Side-chain edits in a minibinder against a putative restriction endonuclease

The target is a putative restriction endonuclease domain-containing protein from Neisseriaceae.

Target sequence: MNALTQNPSQISEEDYLARYAQESDTRYEYINGEIWAMAGASRNHNIIAGNVYAALHSQLKNHPCQAFISDWCVQAQHNYYYPDVVIDCQAQGNSASQPVLIIEVLSDSTRQTDLTLKLHDYRQIPSLQEYIVLEQDFMAALAYRRSDGWKATSYTQASDTISLASIGCTLSLAEIYARVEFEEKRAV

Starting minibinder sequence: MQKLVLDEYYKDGDIHSFFFKTPSGSKIVLFVQVNLGQQNLVVMTPNKLEVYEEGFAETAIKVLKELIENVEGDKTPIEEVLEEVKKLQ

Predicted starting complex, target first:
Amino acid sequence: MNALTQNPSQISEEDYLARYAQESDTRYEYINGEIWAMAGASRNHNIIAGNVYAALHSQLKNHPCQAFISDWCVQAQHNYYYPDVVIDCQAQGNSASQPVLIIEVLSDSTRQTDLTLKLHDYRQIPSLQEYIVLEQDFMAALAYRRSDGWKATSYTQASDTISLASIGCTLSLAEIYARVEFEEKRAV
Amino acid sequence: MQKLVLDEYYKDGDIHSFFFKTPSGSKIVLFVQVNLGQQNLVVMTPNKLEVYEEGFAETAIKVLKELIENVEGDKTPIEEVLEEVKKLQ
Repeated sequence: MNALTQNPSQISEEDYLARYAQESDTRYEYINGEIWAMAGASRNHNIIAGNVYAALHSQLKNHPCQAFISDWCVQAQHNYYYPDVVIDCQAQGNSASQPVLIIEVLSDSTRQTDLTLKLHDYRQIPSLQEYIVLEQDFMAALAYRRSDGWKATSYTQASDTISLASIGCTLSLAEIYARVEFEEKRAV
Repeated sequence: MQKLVLDEYYKDGDIHSFFFKTPSGSKIVLFVQVNLGQQNLVVMTPNKLEVYEEGFAETAIKVLKELIENVEGDKTPIEEVLEEVKKLQ
């Protein structure tokens, strides 16, 4: 009769690290006692994240900071995330040590978390200077920067260039969305 | 004219985030950032993203009033943020 079954979704941070963080087949995020299995990505999500990674990897070739895609865990407070792209400026081991830039590609299933809880948590990471979210169904980005109090700044034109002052890099929307195909709206 | 459903409201300090659904299931997101010296409104629809900084208070009041008229269910968070924004004028 000694059951924790009345609250089966609540997992301690210690249990997450011992069990779910060690899984080889599925990555799990830990968010306020809950375990979230990472879902498969859409075609657009994959292309956009890959374009961002490739552009930053190339620009950081001889830089102390390094770009990571998909599998670089970021701890924020007591929560554990796997952002799409992380720039880590003191990478050691298998997870983020000094993340400076995080980039997320928005999906319907993660949009709310990426725009609310993750923004809150990421602002608490002392090293983090910039957080960027990217739309996948049309060309648009929001950037949040520690330097201006985490105010949202938008980029919506192919000619727009996102200056990444924290790492001395740039990303144009044309680069981010290269080869991305958006669904055309049909008249109804 | 279509009624919206407020799915969730999230408050983080001076950032107010509203998540709506249309009857067709499309998602609309509204961010209202209200703090001293940094004020903007972000509107995200399935195919467009807009940020309003200049004229923030006038635009936000207009949008929030329209939402109050067109949202089903509990409008209290929208009404409370509307009153906060009105104090900025």

Nothing here rests on measurement, as all structures and effects on binding are predicted.

The first mutant carries Phe31→Leu in the binder's third strand, where the phenylalanine rests against target Leu115. The edit tightens the predicted hold on the target, and this mutant becomes the working design. Leu31 only grazes target Leu115 and Tyr144, so the gain may reflect relief of crowding by the bulky ring.

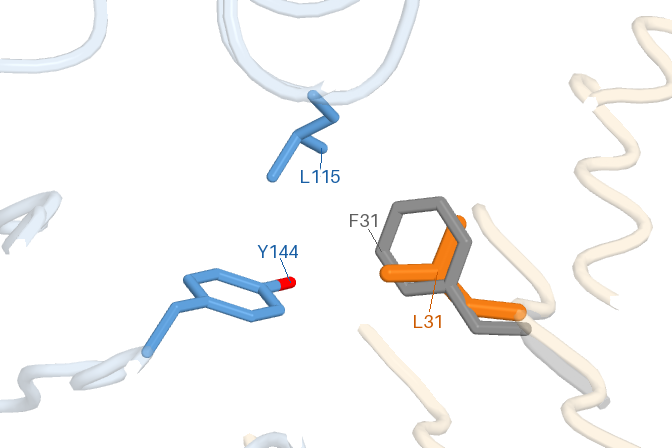
Phe31→Leu beside target Leu115 and Tyr144, with the old side chain in gray, the new one in orange and target residues in blue. Only one of the repeated predictions is pictured each time, with dashes for its possible hydrogen bonds; the text counts only contacts that most of the models share.

Gln38→Arg changes a loop residue that hydrogen-bonds to the backbone of target Asp148 and lies against Gly149. The mutant's computed affinity appears about the same as that of the working design, so Gln38 stays. Arginine reproduces both contacts, and its charge seems to add nothing.

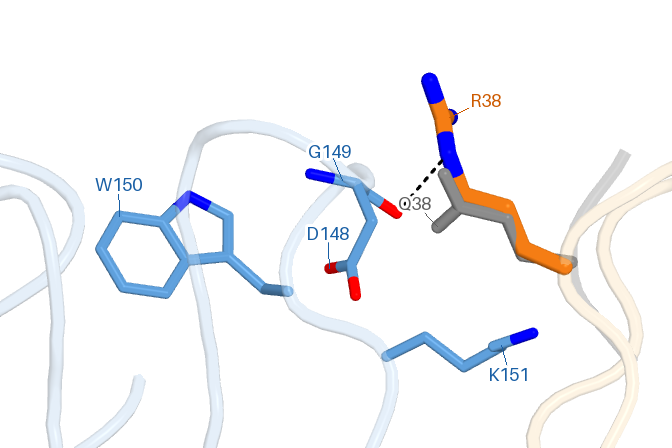
Gln38→Arg with target Asp148, Gly149, Trp150 and Lys151.

Lys27→Arg replaces a loop lysine that brushes target Asp108. Predicted affinity is roughly maintained, and the edit is not kept. The arginine brushes target Gln112 instead, exchanging one marginal contact for another.

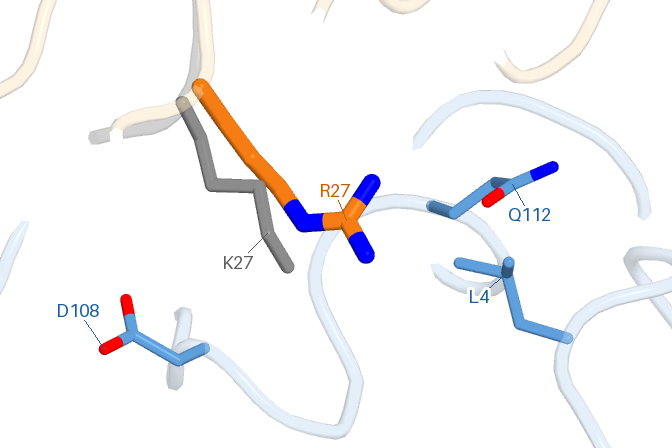
Lys27→Arg with target Leu4, Asp108 and Gln112.

The next mutant combines Glu8→Leu, Pro46→Arg and Glu79→Lys. Glu8, in the first strand, leans on target Gln112, loop residue Pro46 skims Asp137 and Phe138, and Glu79, in the second helix, has no lasting target contact. Together the edits are expected to raise affinity, and all three enter the working design.

Arg46 forms a salt bridge with target Asp108, despite the like charge of nearby Arg111. Leu8 still meets Gln112, and Lys79 remains without a steady partner. Elsewhere, binder Lys27 also pairs with Asp108, and binder Asp7 hydrogen-bonds to Gln112. Charge pairing at Asp108 plausibly helps, although the edits cannot be credited separately.

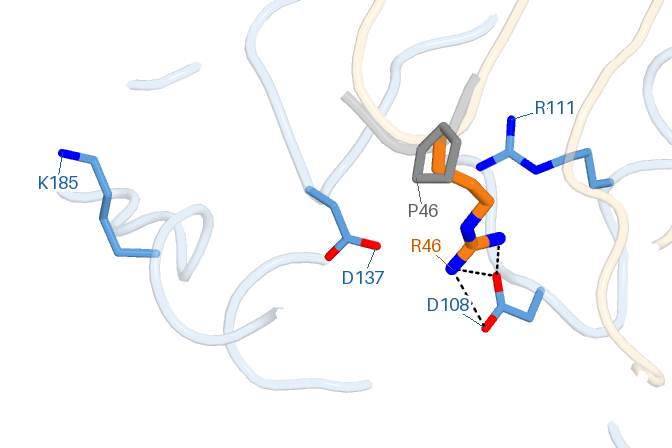
Pro46→Arg with target Asp108, Arg111, Asp137 and Lys185.

Asp12→Asn, Phe19→Met and Lys27→His come together. First-strand Asp12 lies against target His120, hydrogen-bonds to it and forms a salt bridge with Arg123. Second-strand Phe19 covers Gln112, Leu115 and Thr116 in the target's helical stretch, while Lys27 pairs with Asp108. The edits leave the modelled hold far looser than the working design's and are discarded. Asn12 still touches His120 and bonds to the Thr116 backbone, Met19 reaches only Gln112, and His27 has no steady contact. Losing both salt bridges probably matters, but the blame cannot be divided.

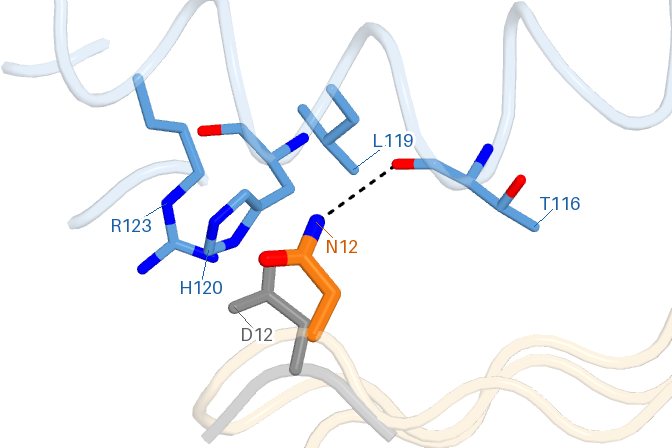
Asp12→Asn with target Thr116, Leu119, His120 and Arg123.

Ser17→Leu enlarges a second-strand residue in light contact with target Leu115 and Thr116. Predicted affinity appears much lower, and the working design keeps serine. Leucine presses against both residues, and binder Gln33 and Gln38 gain hydrogen bonds to the target backbone, but binder Asp7 and Lys27 lose their links to Gln112 and Asp108. The added bulk may shift how the binder sits.

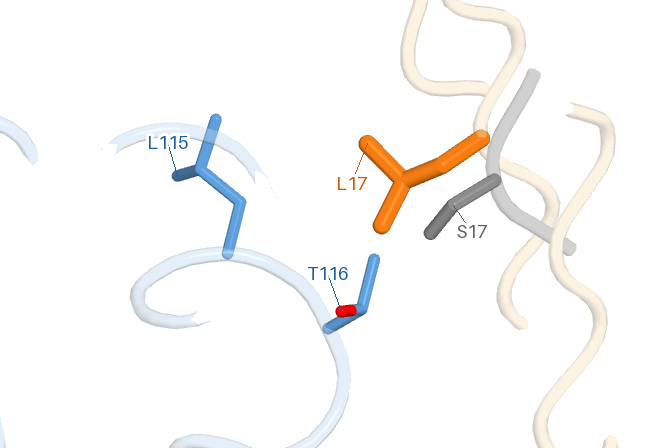
Ser17→Leu with target Leu115 and Thr116.

Arg46→Glu reverses the charge of the loop residue that pairs with target Asp108 near Arg111. Computed affinity worsens, and Arg46 stays. The glutamate merely grazes target Phe138, the salt bridge is gone, and binder Asp7, Lys27 and Ile28 also lose contacts. This suggests that attraction to Asp108 outweighs any repulsion the arginine meets from Arg111.

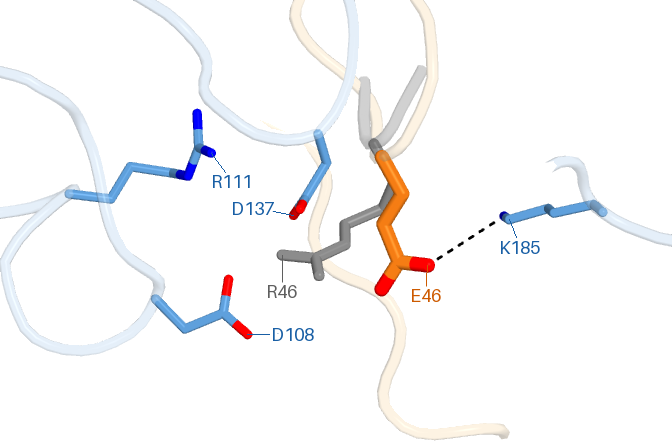
Arg46→Glu with target Asp108, Arg111, Asp137 and Lys185.

Phe19→Trp, Met44→Ala and Val51→Ile alter three strands. Phe19 covers target Gln112, Leu115 and Thr116, fourth-strand Met44 spans Leu115 and Leu142, and fifth-strand Val51 meets Ala152 and Ser154. The set is expected to lower affinity sharply and is dropped. Trp19 adds target Arg111 to its contacts and Ile51 adds Leu142 and Thr153, whereas Ala44 falls out of steady contact. Uncovering the two target leucines is a likely cost, though crowding by the larger residues could contribute.

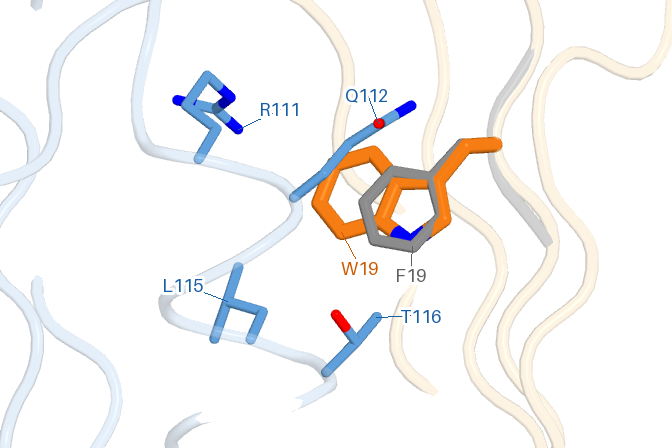
Phe19→Trp with target Arg111, Gln112, Leu115 and Thr116.

Another mutant joins Asp12→Glu, Asn47→Tyr and Leu49→Phe. Asp12 engages target His120 and Arg123; in the fifth strand, Asn47 skims target Phe138, and Leu49 nestles among Phe138, Ala140, Leu142 and Ser154. The edits leave the predicted hold far looser, and none is retained. Glu12 preserves the aspartate's interactions, Tyr47 reaches target Lys185, and Phe49 trades Ser154 for Glu135 and Ala141. These contacts do not explain the loss.

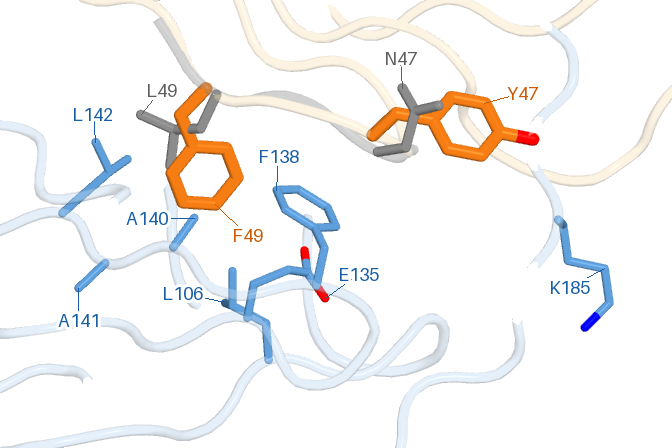
Leu49→Phe and Asn47→Tyr with target Glu135, Phe138, Ala140, Ala141, Leu142 and Lys185.

Tyr10→Phe, Phe19→Leu and Leu31→Ala all face the target's helical stretch, where first-strand Tyr10 rests on Thr116, Phe19 covers Gln112, Leu115 and Thr116, and Leu31 grazes Leu115. Modelled affinity seems about equal to that of the working design, which is unchanged. Phe10 extends to target Leu117 and His120, Leu19 keeps only Gln112, and Ala31 still grazes Leu115. Wider contact at position 10, with further contacts from binder Leu8 and Ile28, may offset what position 19 gives up.

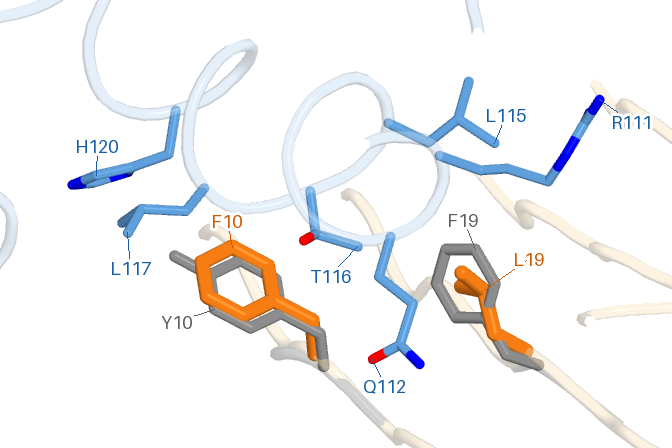
Tyr10→Phe and Phe19→Leu with target Gln112, Leu115, Thr116, Leu117 and His120.

Ser17→Met puts a long, flexible side chain where serine lightly touches target Leu115 and Thr116. Predicted affinity worsens greatly, and the edit is rejected. Like leucine, methionine makes fuller contact with both, and binder Gln33 gains bonds to the target backbone while binder Asp7 and Lys27 lose their partners. Two different shapes giving the same result suggest that space here is limited.

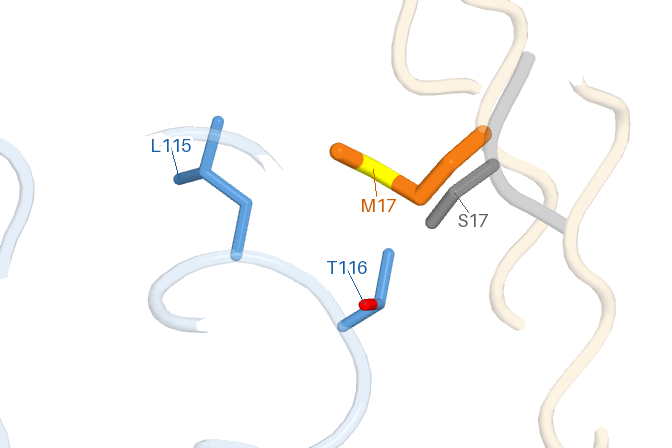
Ser17→Met with target Leu115 and Thr116.

Leu49→Met changes only the residue seated among target Phe138, Ala140, Leu142 and Ser154. It is expected to lower affinity, so leucine remains. Methionine touches Ala140, Ala141 and Leu142 but gives up Phe138 and Ser154, and binder Lys27 and Ile28 lose contacts too. Leucine's compact, branched shape probably suits this largely nonpolar patch, which would also fit the result for the Phe49-containing mutant.

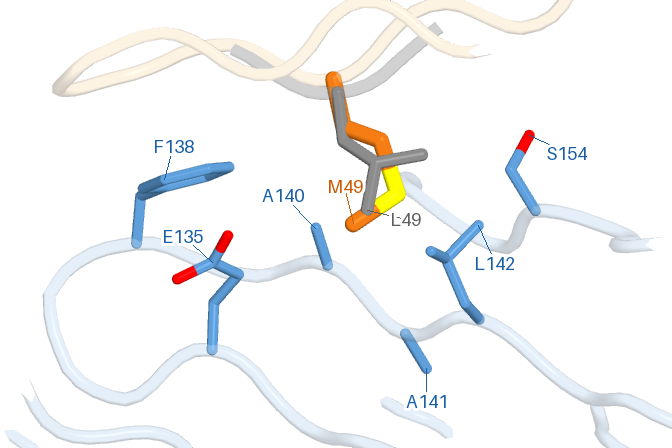
Leu49→Met with target Phe138, Ala140, Ala141, Leu142 and Ser154.

Val51→Ala trims the side chain lying against target Ala152 and Ser154. The computed hold stays much as it was, and the working design keeps valine. Alanine retains only Ser154, implying that the Ala152 contact contributes little.

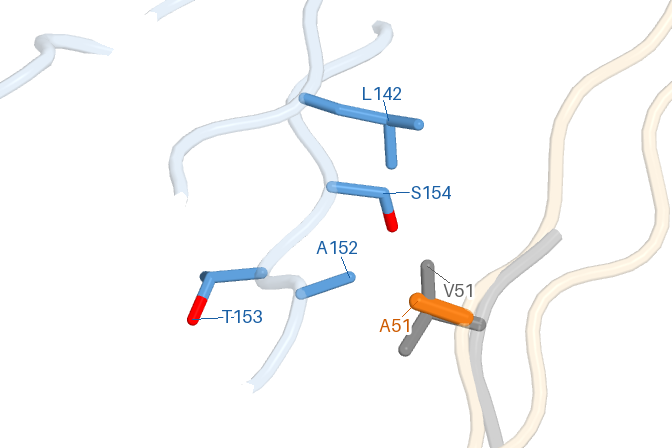
Val51→Ala with target Leu142, Ala152, Thr153 and Ser154.

Tyr10→Glu substitutes an acid for the ring resting on target Thr116. The mutant's predicted affinity appears far below that of the working design, and it is set aside. Glutamate still meets Thr116, but binder Asp7 loses its bond to Gln112, and binder Lys27 exchanges its Asp108 salt bridge for a hydrogen bond to that residue's backbone. A charge may be costly to shield from water where a mostly nonpolar ring sits comfortably.

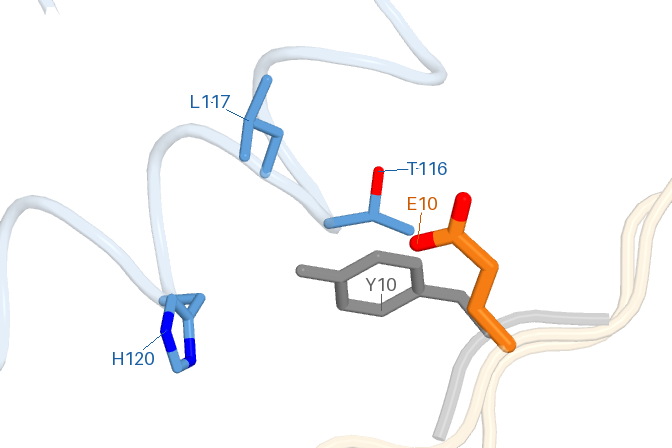
Tyr10→Glu with target Thr116, Leu117 and His120.

Asn47→Phe replaces the fifth-strand residue that skims target Phe138. Modelled affinity is essentially maintained, and Asn47 stays. The ring reaches target Lys185 and Ala187, near the end of the chain, to no evident benefit. Its tolerance suggests that the loss in the Tyr47-containing mutant owes more to Glu12 or Phe49.

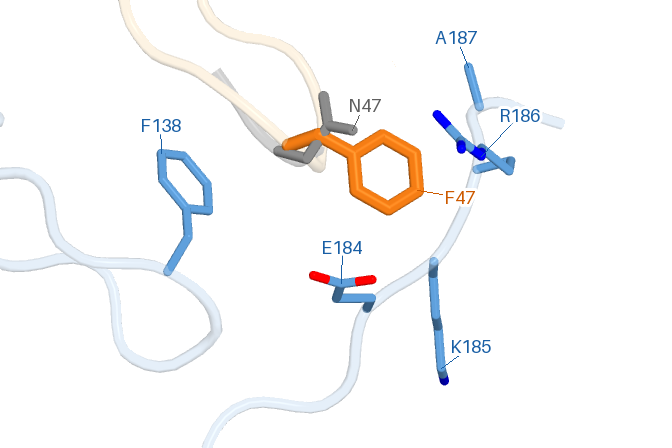
Asn47→Phe with target Phe138, Lys185 and Ala187.

Asp12→Asn returns alongside Val42→Ser and Lys48→Ala. Asp12 engages target His120 and Arg123, fourth-strand Val42 sits against Leu142, and fifth-strand Lys48 brushes Phe138. The combination is expected to lower affinity and is not adopted. Asn12 touches His120 and hydrogen-bonds to Arg123 without a salt bridge, Ser42 only grazes Leu142 and Ala152, and Ala48 still brushes Phe138. The missing charge pair, the thinner nonpolar contact, or both could be responsible.

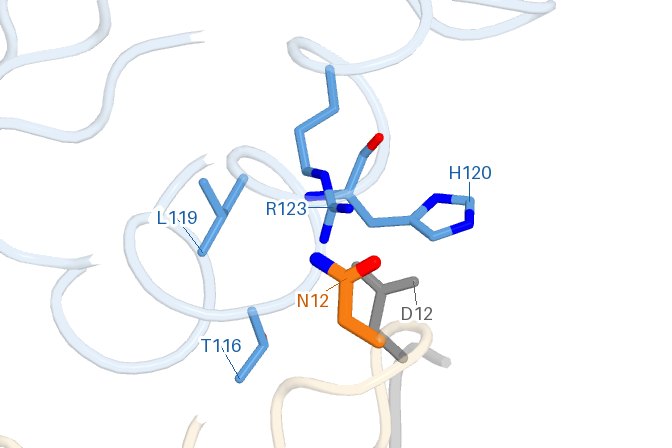
Asp12→Asn with target Thr116, Leu119, His120 and Arg123.

Leu8→Lys, Tyr10→Met and Ile28→Trp are made together. Leu8 and loop residue Ile28 both lean on target Gln112, and Tyr10 on Thr116. The edits leave the predicted hold about where it was and are not carried forward. Lys8 adds target Thr116, Met10 adds Leu117 and His120, and Trp28 lies against Arg111 and hydrogen-bonds to Asp108. Binder Lys27 loses its salt bridge to Asp108, which may cancel these gains.

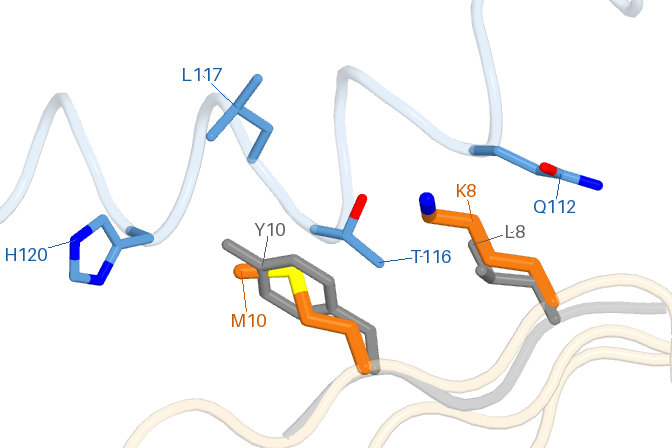
Tyr10→Met and Leu8→Lys with target Gln112, Thr116, Leu117 and His120.

The best design overall carries Glu8→Leu, Phe31→Leu, Pro46→Arg and Glu79→Lys. It is predicted to bind far better than the starting design, and its interface is modelled with confidence.

Final sequence: MQKLVLDLYYKDGDIHSFFFKTPSGSKIVLLVQVNLGQQNLVVMTRNKLEVYEEGFAETAIKVLKELIENVEGDKTPIKEVLEEVKKLQ

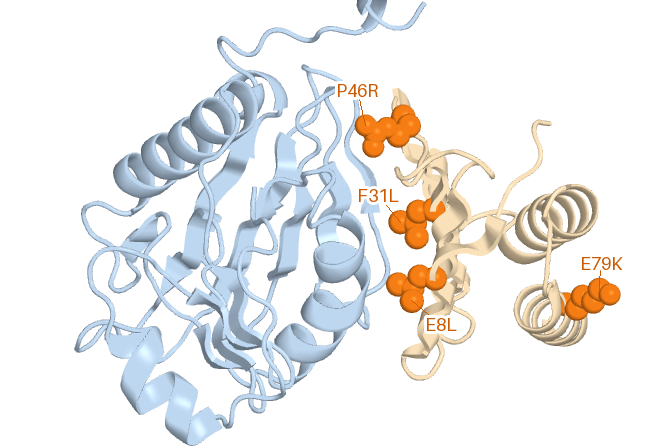
The final complex, with the target in pale blue, the binder in pale orange and side chains that differ from the start as orange spheres.

The predictions favor a binder that combines nonpolar cover of target Leu115 and Leu142 with charge pairing around the helical stretch. Binder Phe19, Val42, Met44 and Leu49 supply the cover, with leucine preferred at 49. Basic residues at binder positions 27 and 46 pair with target Asp108, and aspartate at 12 engages His120 and Arg123. Support is most direct for positions 46 and 49, since 12, 19, 42 and 44 change only alongside other edits. Hydrogen bonds from binder Asp7, Gln33 and Asn40, and a salt bridge from binder Glu53 to target Lys151, add to the modelled interface but are untested by substitution.

The predictions also favor a small residue at binder position 17, leucine over phenylalanine at 31, and an uncharged, largely nonpolar side chain at 10. Positions 38, 47 and 51 tolerate the single edits tried without benefiting from them. The changes to avoid, on the computed evidence, are bulk at 17, methionine at 49 and glutamate at 10 or 46, each of which also disturbs contacts that other binder residues make with target Asp108 and Gln112.